Engineer: The target is an iron-sulfur cluster protein from Methanofollis, or possibly one domain of it.

Target sequence: MREEPFTCTFCGKCCMGFGRYITIIKRTGPQEYRCQETITRQEFTAKVEAEYLPFFGRPSVQWSRPTACPFLREDSGRYICTIYSYRPDFCRDYVCARMRVLKDGEIAGELKGRRTLKTDDRRLQRVWDDEIGPLSLPDPEWEVEADRILSGAGYETVWYRQQED

Starting binder, a 70-residue minibinder: SPSEERSARILRLLDEIERYQRRIRGSPRMARSLQIIRRRVEAREYSPEELEEVEEFLQIMLNEVIARSQ

The predicted pose of the binder on its target:
Amino acid sequence: MREEPFTCTFCGKCCMGFGRYITIIKRTGPQEYRCQETITRQEFTAKVEAEYLPFFGRPSVQWSRPTACPFLREDSGRYICTIYSYRPDFCRDYVCARMRVLKDGEIAGELKGRRTLKTDDRRLQRVWDDEIGPLSLPDPEWEVEADRILSGAGYETVWYRQQED
Amino acid sequence: SPSEERSARILRLLDEIERYQRRIRGSPRMARSLQIIRRRVEAREYSPEELEEVEEFLQIMLNEVIARSQ
Repeated sequence: MREEPFTCTFCGKCCMGFGRYITIIKRTGPQEYRCQETITRQEFTAKVEAEYLPFFGRPSVQWSRPTACPFLREDSGRYICTIYSYRPDFCRDYVCARMRVLKDGEIAGELKGRRTLKTDDRRLQRVWDDEIGPLSLPDPEWEVEADRILSGAGYETVWYRQQED
Repeated sequence: SPSEERSARILRLLDEIERYQRRIRGSPRMARSLQIIRRRVEAREYSPEELEEVEEFLQIMLNEVIARSQ
């Protein structure tokens, strides 16, 4: 099984809701900010990444969605976290997909819950419903068997684990 | 009192989230954040307005860990 650190697809759903808990205290340098996560009161330093600087000057998503993160920006349907590498603990710990199913390098589906597939690929949905959904296995064995079935159907899978400190 | 009732609900939410986190192999960072919240609630370090936000945040977290563990 292929395992990797989680990578955001820029859908924005979590950043539009969880961002309300991030407060900018002050600017501490060029594109660098001291922030607070308001629930725990922990402070962190956020820096706008160089590759996202062109987007950072755009109107903030927060202007139309007040619960959105102040660092969130929209570009062509993508919602970009402009401080991605500097995210606070709860943002780094939130993993919105356990596994992604790939076909020819593109996302065909995502495992969103323990065993819930989200996909627009009708063939993948049929393979899931017919061969994976009926499995009655403990989680470790279920993951191995699901991976085997998807691979045999011509898909590649990537499993995400939360990295330790 | 309303604040005491909310604090009790928050402590129950923390317990439930921790149970799910153990089953889905939750992160040590999240565990530390939950302990910080628990300590502050027990020490009465949140205002009534802050308790409301804490409860809302934890309800969101619980919904997400339930979805991941279904």

What does the site look like?

Analyst: The target presents the aromatic residues Phe18, Tyr21, Phe90 and Tyr94, with Ile39 and Thr40 on a loop. Charged residues include Arg20, Arg41, Asp89 and Asp93, and the site extends to Val95 through Arg98, Gly113 and Arg114. The binder meets it mainly with its second and third helices. All structures and changes in binding here come from computation, not measurement. Each variant is compared with the template, the best design so far.

Engineer: What happens to the starting binder with p.Ser27His, p.Phe57Ile and p.Ser69Thr together?

Analyst: The modelled interaction gets weaker. Binder Ser27 originally hydrogen-bonds to target Asp93, Phe57 rests against target Tyr21, Ile39 and Phe90, and Ser69 has no steady partner. The variant has no reliable pose, so its contacts cannot be read and no single edit can be blamed. The template stays.

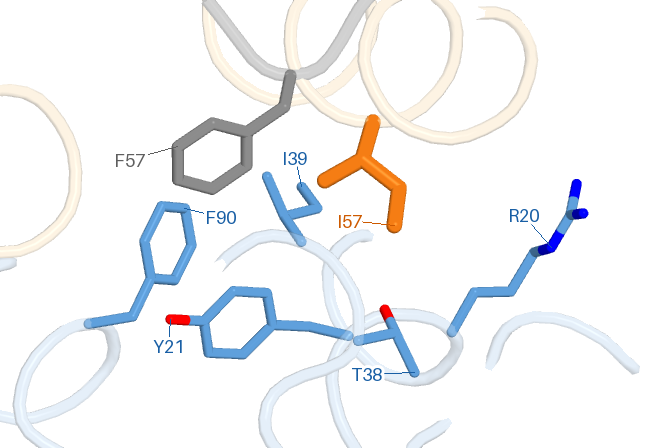
The p.Phe57Ile edit near target Tyr21, Ile39 and Phe90, with the old side chain gray, the new one orange and target residues blue. Dashes in these pictures mark polar contacts in a single prediction; the description keeps to bonds found in a majority of the models.

Engineer: And p.Met61Phe, in the third helix?

Analyst: The predicted effect is about neutral, so it is not kept. Methionine only grazes target Phe18, whereas phenylalanine lies against Phe18, Phe90 and Tyr94. The pose also shifts: binder Ile36 leaves target Gln42, and binder Arg23 comes near the like-charged target Arg114. Such costs may offset the added packing.

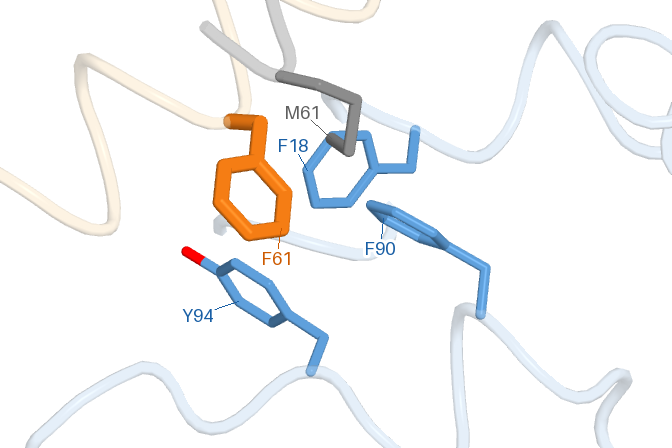
The p.Met61Phe edit with target Phe18, Phe90 and Tyr94.

Engineer: What about p.Phe57Tyr?

Analyst: This is expected to help, and it becomes the template. The ring keeps its target partners, Tyr21, Ile39 and Phe90. Elsewhere, binder Glu53 gains a salt bridge to target Arg20, Ile60 reaches target Phe90, and Ala67 meets target Gly113. The new hydroxyl shows no hydrogen bond to the target, so the benefit may come from how the third helix settles.

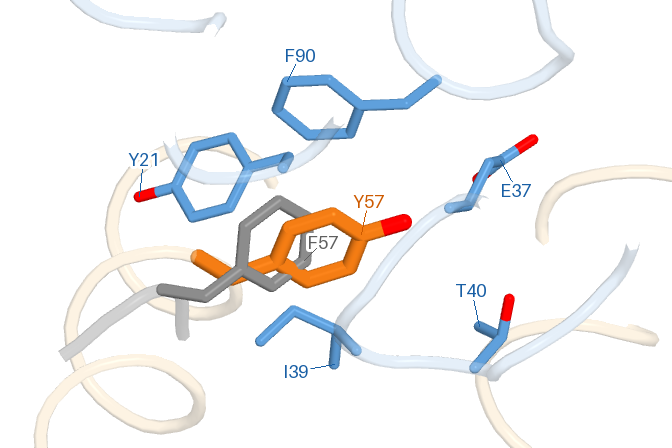
The p.Phe57Tyr edit among target Tyr21, Glu37, Ile39 and Phe90.

Engineer: One turn along that helix, how does p.Ile60Met fare?

Analyst: Its predicted effect is negative, and Ile60 stays. Isoleucine sits against target Phe18, Phe90 and Tyr94, while methionine holds only Phe18. Both are hydrophobic, so shape is the likely difference: a branched side chain may fill this aromatic patch better than a slender, flexible one.

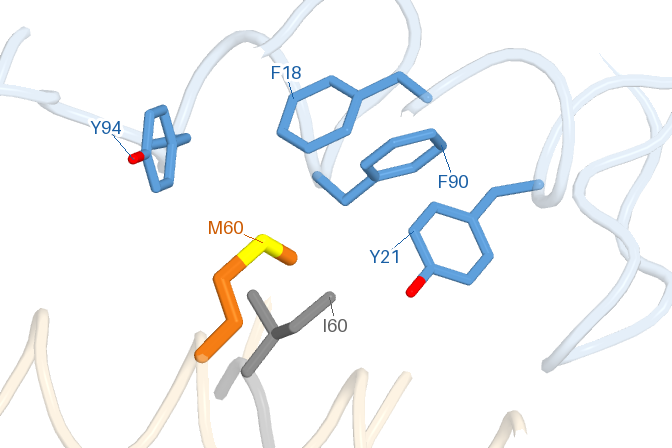
The p.Ile60Met edit with target Phe18, Tyr21, Phe90 and Tyr94.

Engineer: What does p.Tyr46Gly do in the loop before the third helix?

Analyst: It weakens the modelled interaction and is dropped. Tyr46 hydrogen-bonds to the backbone of target Ile39, and glycine makes no lasting contact. Binder Arg40 picks up a bond to that backbone, but the links from binder Ser27 to target Asp93 and binder Glu50 to target Arg41 disappear. Glycine may also loosen the loop.

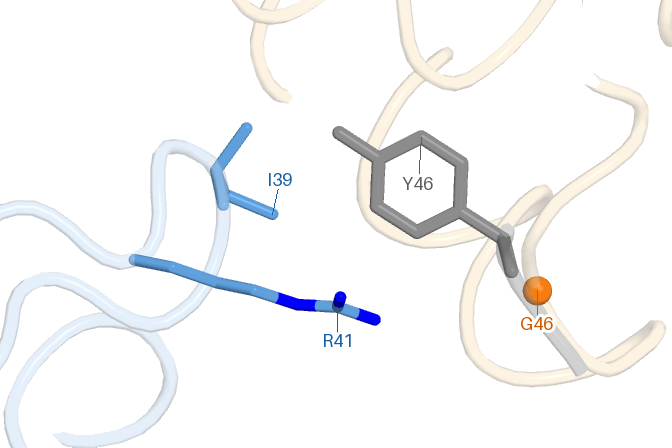
The p.Tyr46Gly edit beside target Ile39 and Arg41.

Engineer: How about p.Tyr57Glu?

Analyst: That is expected to hurt badly, so the template keeps its tyrosine. No dependable pose emerges. Glutamate would replace the ring lying on target Tyr21, Ile39 and Phe90 with a negative charge, close to target Glu37. Lost packing and charge repulsion are both plausible causes.

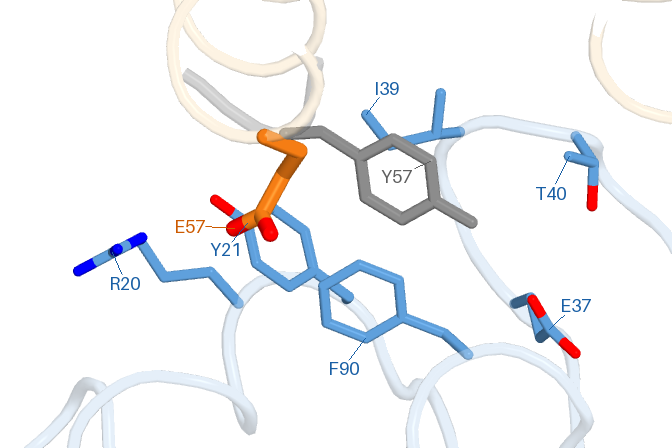
The p.Tyr57Glu variant overlaid on the template's pose, with target Tyr21, Glu37, Ile39 and Phe90.

Engineer: Suppose p.Tyr20Lys, p.Arg25Ser and p.Arg68Trp are combined?

Analyst: The modelled interaction gets weaker, and none is kept. Binder positions 20 and 25 have no steady contact before or after. Arg68 hydrogen-bonds to target Gln162, whereas tryptophan lies on target Val95, Arg98 and Gly113. Meanwhile, binder Ile60 loses target Phe90 and Tyr94. The bulky ring might disturb the helix, but its effect is not isolated.

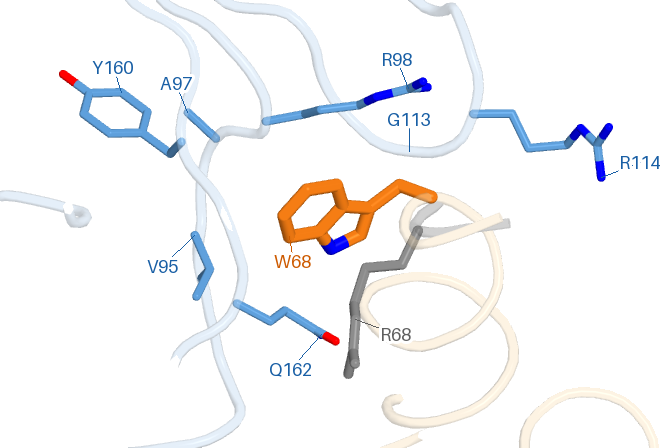
The p.Arg68Trp edit with target Val95, Arg98, Gly113 and Gln162.

Engineer: In the second helix, what comes of p.Ile36Val?

Analyst: The predicted effect is negative, so Ile36 remains. Isoleucine covers target Thr40 and Gln42, but valine, one carbon smaller, reaches only Thr40. Binder Ile60 also loses target Phe90. A new salt bridge from binder Arg32 to target Asp165 apparently does not make up for the thinner packing.

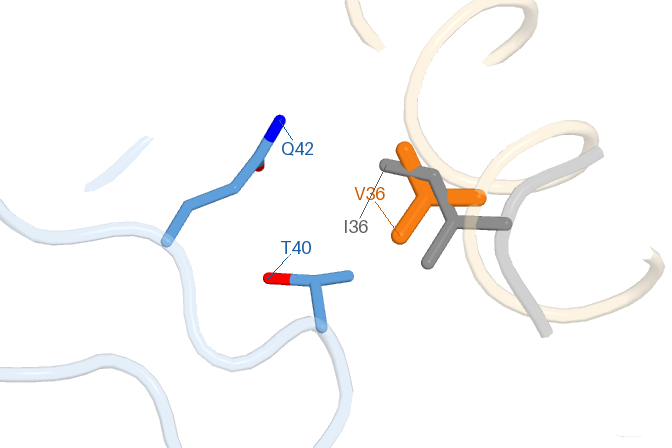
The p.Ile36Val edit beside target Thr40 and Gln42.

Engineer: And p.Arg29His with p.Ser33Asn and p.Arg40Thr, all in that helix?

Analyst: The set is expected to hurt and is left behind. Histidine still touches target Asp89 and hydrogen-bonds to Asp93, but lacks the salt bridges Arg29 makes to Asp93 and Asp165. Asn33 sits more closely on target Thr40 than serine does. Threonine at binder position 40 removes a like-charge pairing with target Arg41, along with most of that contact. The lost salt bridges are a reasonable suspect, though the edits cannot be separated.

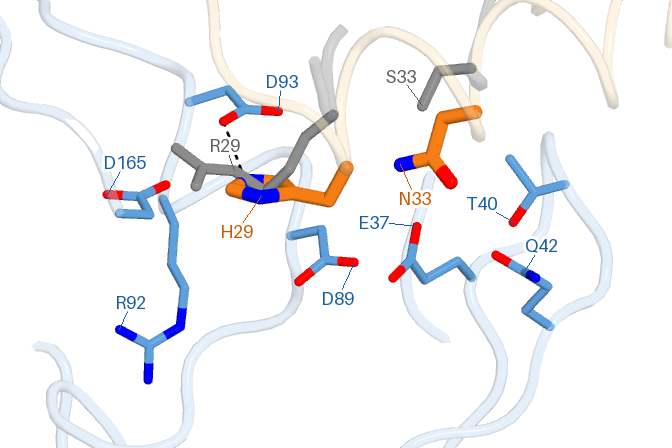
The p.Arg29His and p.Ser33Asn edits with target Thr40, Gln42, Asp89, Asp93 and Asp165.

Engineer: What is the effect of p.Ile60Glu?

Analyst: The modelled interaction gets much weaker, and the template is unchanged. Glutamate keeps target Tyr94 but gives up Phe18 and Phe90, and binder Glu53 loses its salt bridge to target Arg20. A carboxylate probably pays heavily for shedding water among these rings.

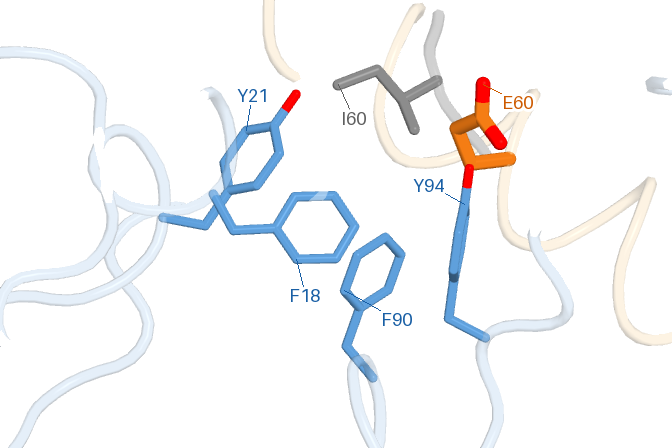
The p.Ile60Glu edit among target Phe18, Tyr21, Phe90 and Tyr94.

Engineer: And p.Ile60His?

Analyst: The predicted effect is strongly negative, so isoleucine stays. With no trustworthy pose, there are no new contacts to inspect. A flat, polar imidazole is presumably a poor substitute for branched hydrocarbon against target Phe18, Phe90 and Tyr94.

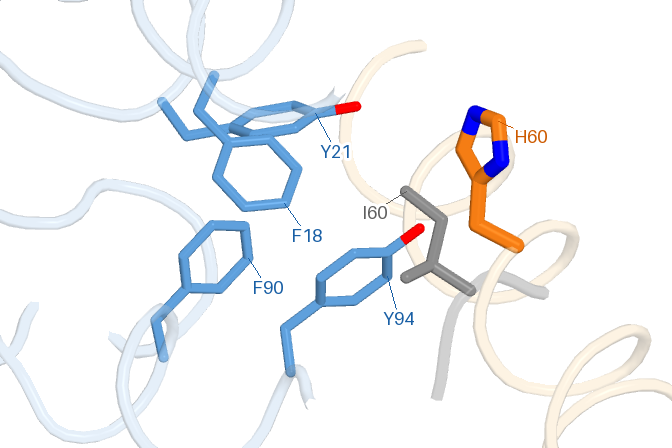
The p.Ile60His edit near target Phe18, Tyr21, Phe90 and Tyr94.

Engineer: How do p.Glu52Ile, p.Glu56Asp and p.Glu64Asn do together in the third helix?

Analyst: The modelled interaction gets stronger, and all three enter the template. Binder position 52 has no steady contact either way. Asp56 preserves the salt bridge to target Arg20 and now also nestles against it. Asn64 preserves the hydrogen bond to the backbone of target Val95, while its packing moves from Val95 to Tyr94. Shorter side chains may fit more snugly, and the binder carries less negative charge, but no one edit can take the credit.

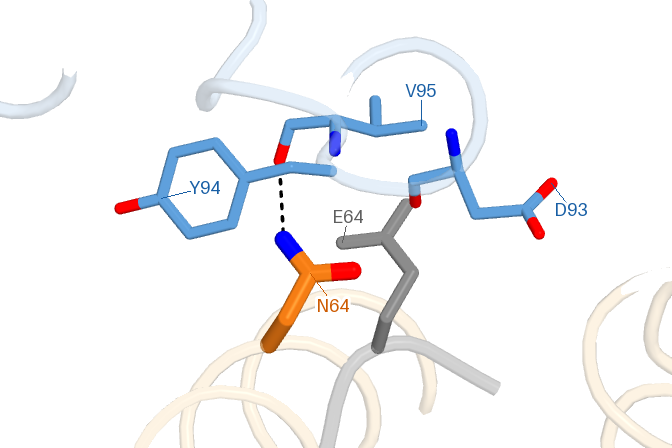
The p.Glu64Asn edit with target Asp93, Tyr94 and Val95.

Engineer: What about p.Ile37Lys in the second helix?

Analyst: It is expected to hurt considerably and is discarded. Binder Ile37 lies on target Ile39 and Thr40, and with lysine the complex has no reliable pose. A charged side chain probably cannot replace that close nonpolar fit.

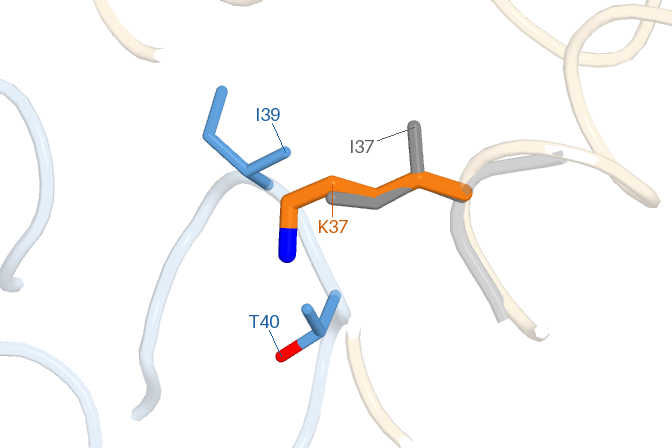
The p.Ile37Lys variant overlaid on the template's pose, beside target Ile39 and Thr40.

Engineer: What does p.Ile60Leu give?

Analyst: The modelled interaction hardly changes, and Ile60 is retained. In the current template, isoleucine contacts target Phe18, Tyr21 and Tyr94, while leucine contacts Phe18, Phe90 and Tyr94. Set beside methionine, glutamate and histidine, this suggests the patch favors a branched hydrophobic residue and tolerates either branching pattern.

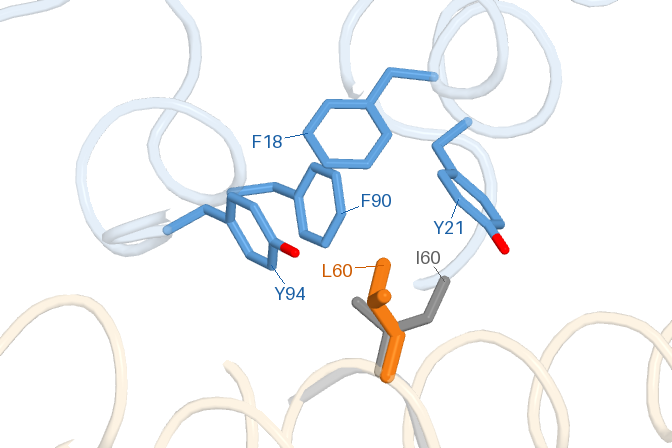
The p.Ile60Leu edit, with the template overlaid on the new pose, among target Phe18, Tyr21, Phe90 and Tyr94.

Engineer: And p.Ile37Gln?

Analyst: The predicted effect is large and negative, so the template stands. Glutamine keeps target Ile39 but loses Thr40, and binder Met30 comes away from target Asp93. Glutamine is uncharged, so charge alone seems unlikely to explain both results here. The position appears to need isoleucine's nonpolar surface or compact shape.

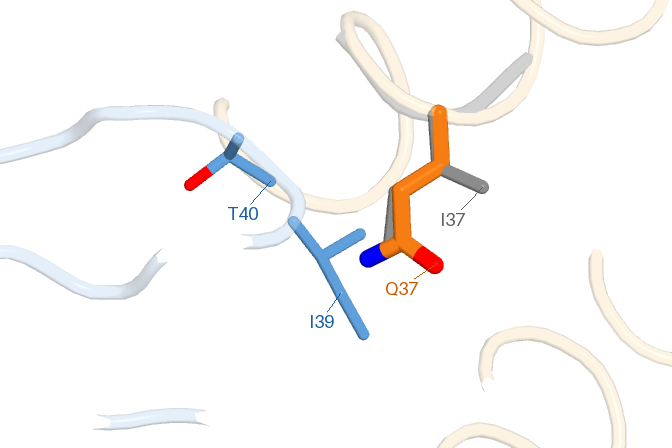
The p.Ile37Gln edit, with the template overlaid on the new pose, beside target Ile39 and Thr40.

Engineer: How does p.Tyr57Arg compare?

Analyst: It is expected neither to help nor to hurt appreciably, so Tyr57 stays. Arginine keeps the contacts with target Tyr21, Ile39 and Phe90 and adds a salt bridge to target Glu37. Its long stem and flat tip can apparently stand in for a ring, and the salt bridge may repay the cost of placing a charge there.

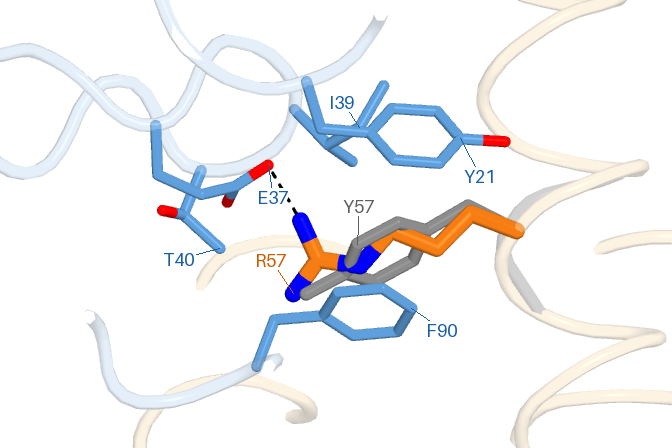
The p.Tyr57Arg edit, with the template overlaid on the new pose, among target Tyr21, Glu37, Ile39 and Phe90.

Engineer: What if p.Asp56Glu, p.Tyr57Phe and p.Asn64Glu are made together?

Analyst: The modelled interaction gets far weaker, and the set is not kept. Glu56 retains the salt bridge to target Arg20 without the close packing. Phe57 has the same partners as tyrosine. Glu64 hydrogen-bonds to target Tyr94 instead of the Val95 backbone. These modest differences do not fully explain the drop. The variant is the starting binder plus Ile52, so isoleucine alone seems unable to sustain the earlier gains.

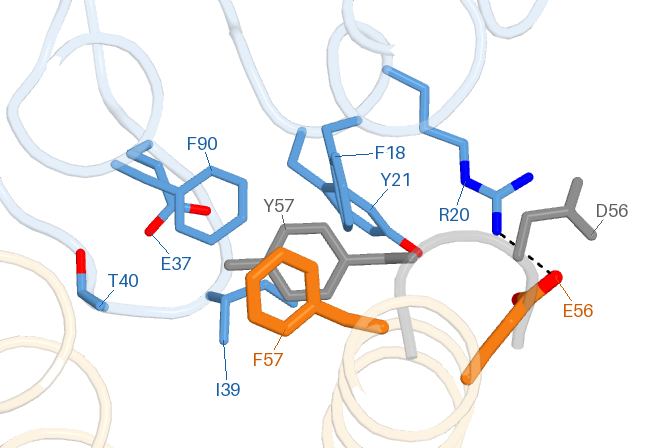
The p.Tyr57Phe and p.Asp56Glu edits with target Arg20, Tyr21, Ile39 and Phe90.

Engineer: And p.Tyr57Asp?

Analyst: Its predicted effect is strongly negative, leaving the template as it is. As with glutamate, no credible pose is found. Aspartate is probably too short to span target Tyr21, Ile39 and Phe90. Since arginine is tolerated, the sign of the charge near target Glu37 may matter too.

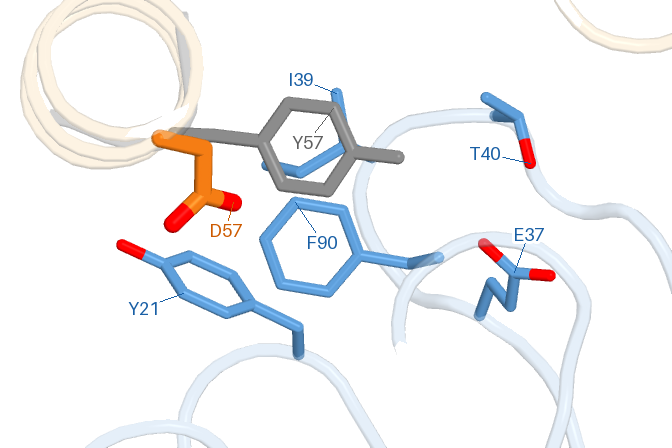
The p.Tyr57Asp variant overlaid on the template's pose, with target Tyr21, Glu37, Ile39 and Phe90.

Engineer: Near the binder's C-terminus, what does p.Ala67Met do?

Analyst: It is expected to help, and it joins the template. Alanine has no steady contact in the preceding design, while methionine stretches across target Cys96, Ala97, Arg98 and Gly113. Its length and flexibility seem to let it cover surface that a methyl group cannot reach.

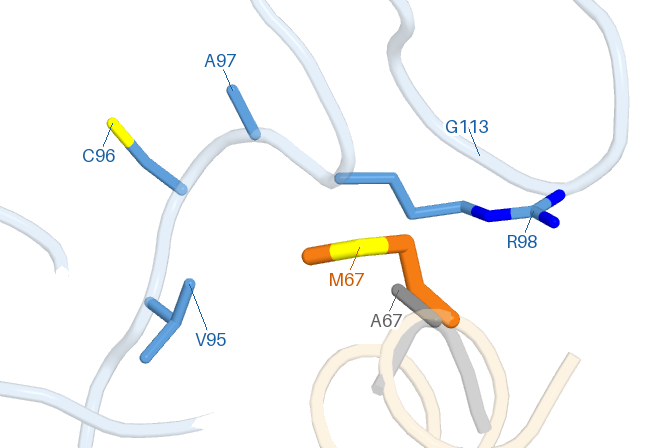
The p.Ala67Met edit, with the template overlaid on the new pose, beside target Cys96, Ala97, Arg98 and Gly113.

Engineer: Which design is best overall?

Analyst: The one carrying p.Glu52Ile, p.Glu56Asp, p.Phe57Tyr, p.Glu64Asn and p.Ala67Met. Its modelled interaction is much stronger than the starting binder's, and its interface is predicted with confidence, though real binding remains unknown.

Final sequence: SPSEERSARILRLLDEIERYQRRIRGSPRMARSLQIIRRRVEAREYSPEELIEVEDYLQIMLNNVIMRSQ

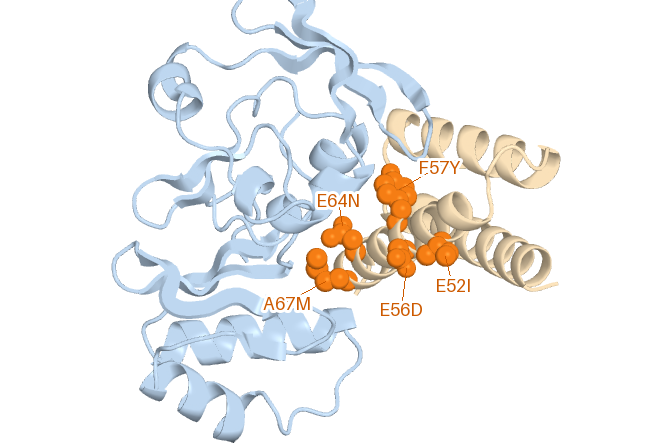
The whole final complex, with the target pale blue, the binder pale orange and side chains that differ from the start as orange spheres.

Engineer: So what does this target want from a binder?

Analyst: The predictions favor a well-fitted, largely nonpolar center. Binder position 57 needs a large side chain across target Tyr21, Ile39 and Phe90, with tyrosine preferred over phenylalanine and arginine comparable to tyrosine. Position 60 favors isoleucine or leucine against the rings around target Phe18. Isoleucines at binder 36 and 37 cover the target surface around Thr40, Tyr46 bonds to the target's Ile39 backbone, and Met67 extends the packing to target Cys96 through Arg98.

Around that center, the favored design sets binder Arg29 against target Asp93, Asp56 against target Arg20, and Asn64 against the target's Val95 backbone, though these choices are only compared in combinations. The predictions argue against acids at binder position 57, methionine or polar residues at 60, lysine or glutamine at 37, valine at 36 and glycine at 46.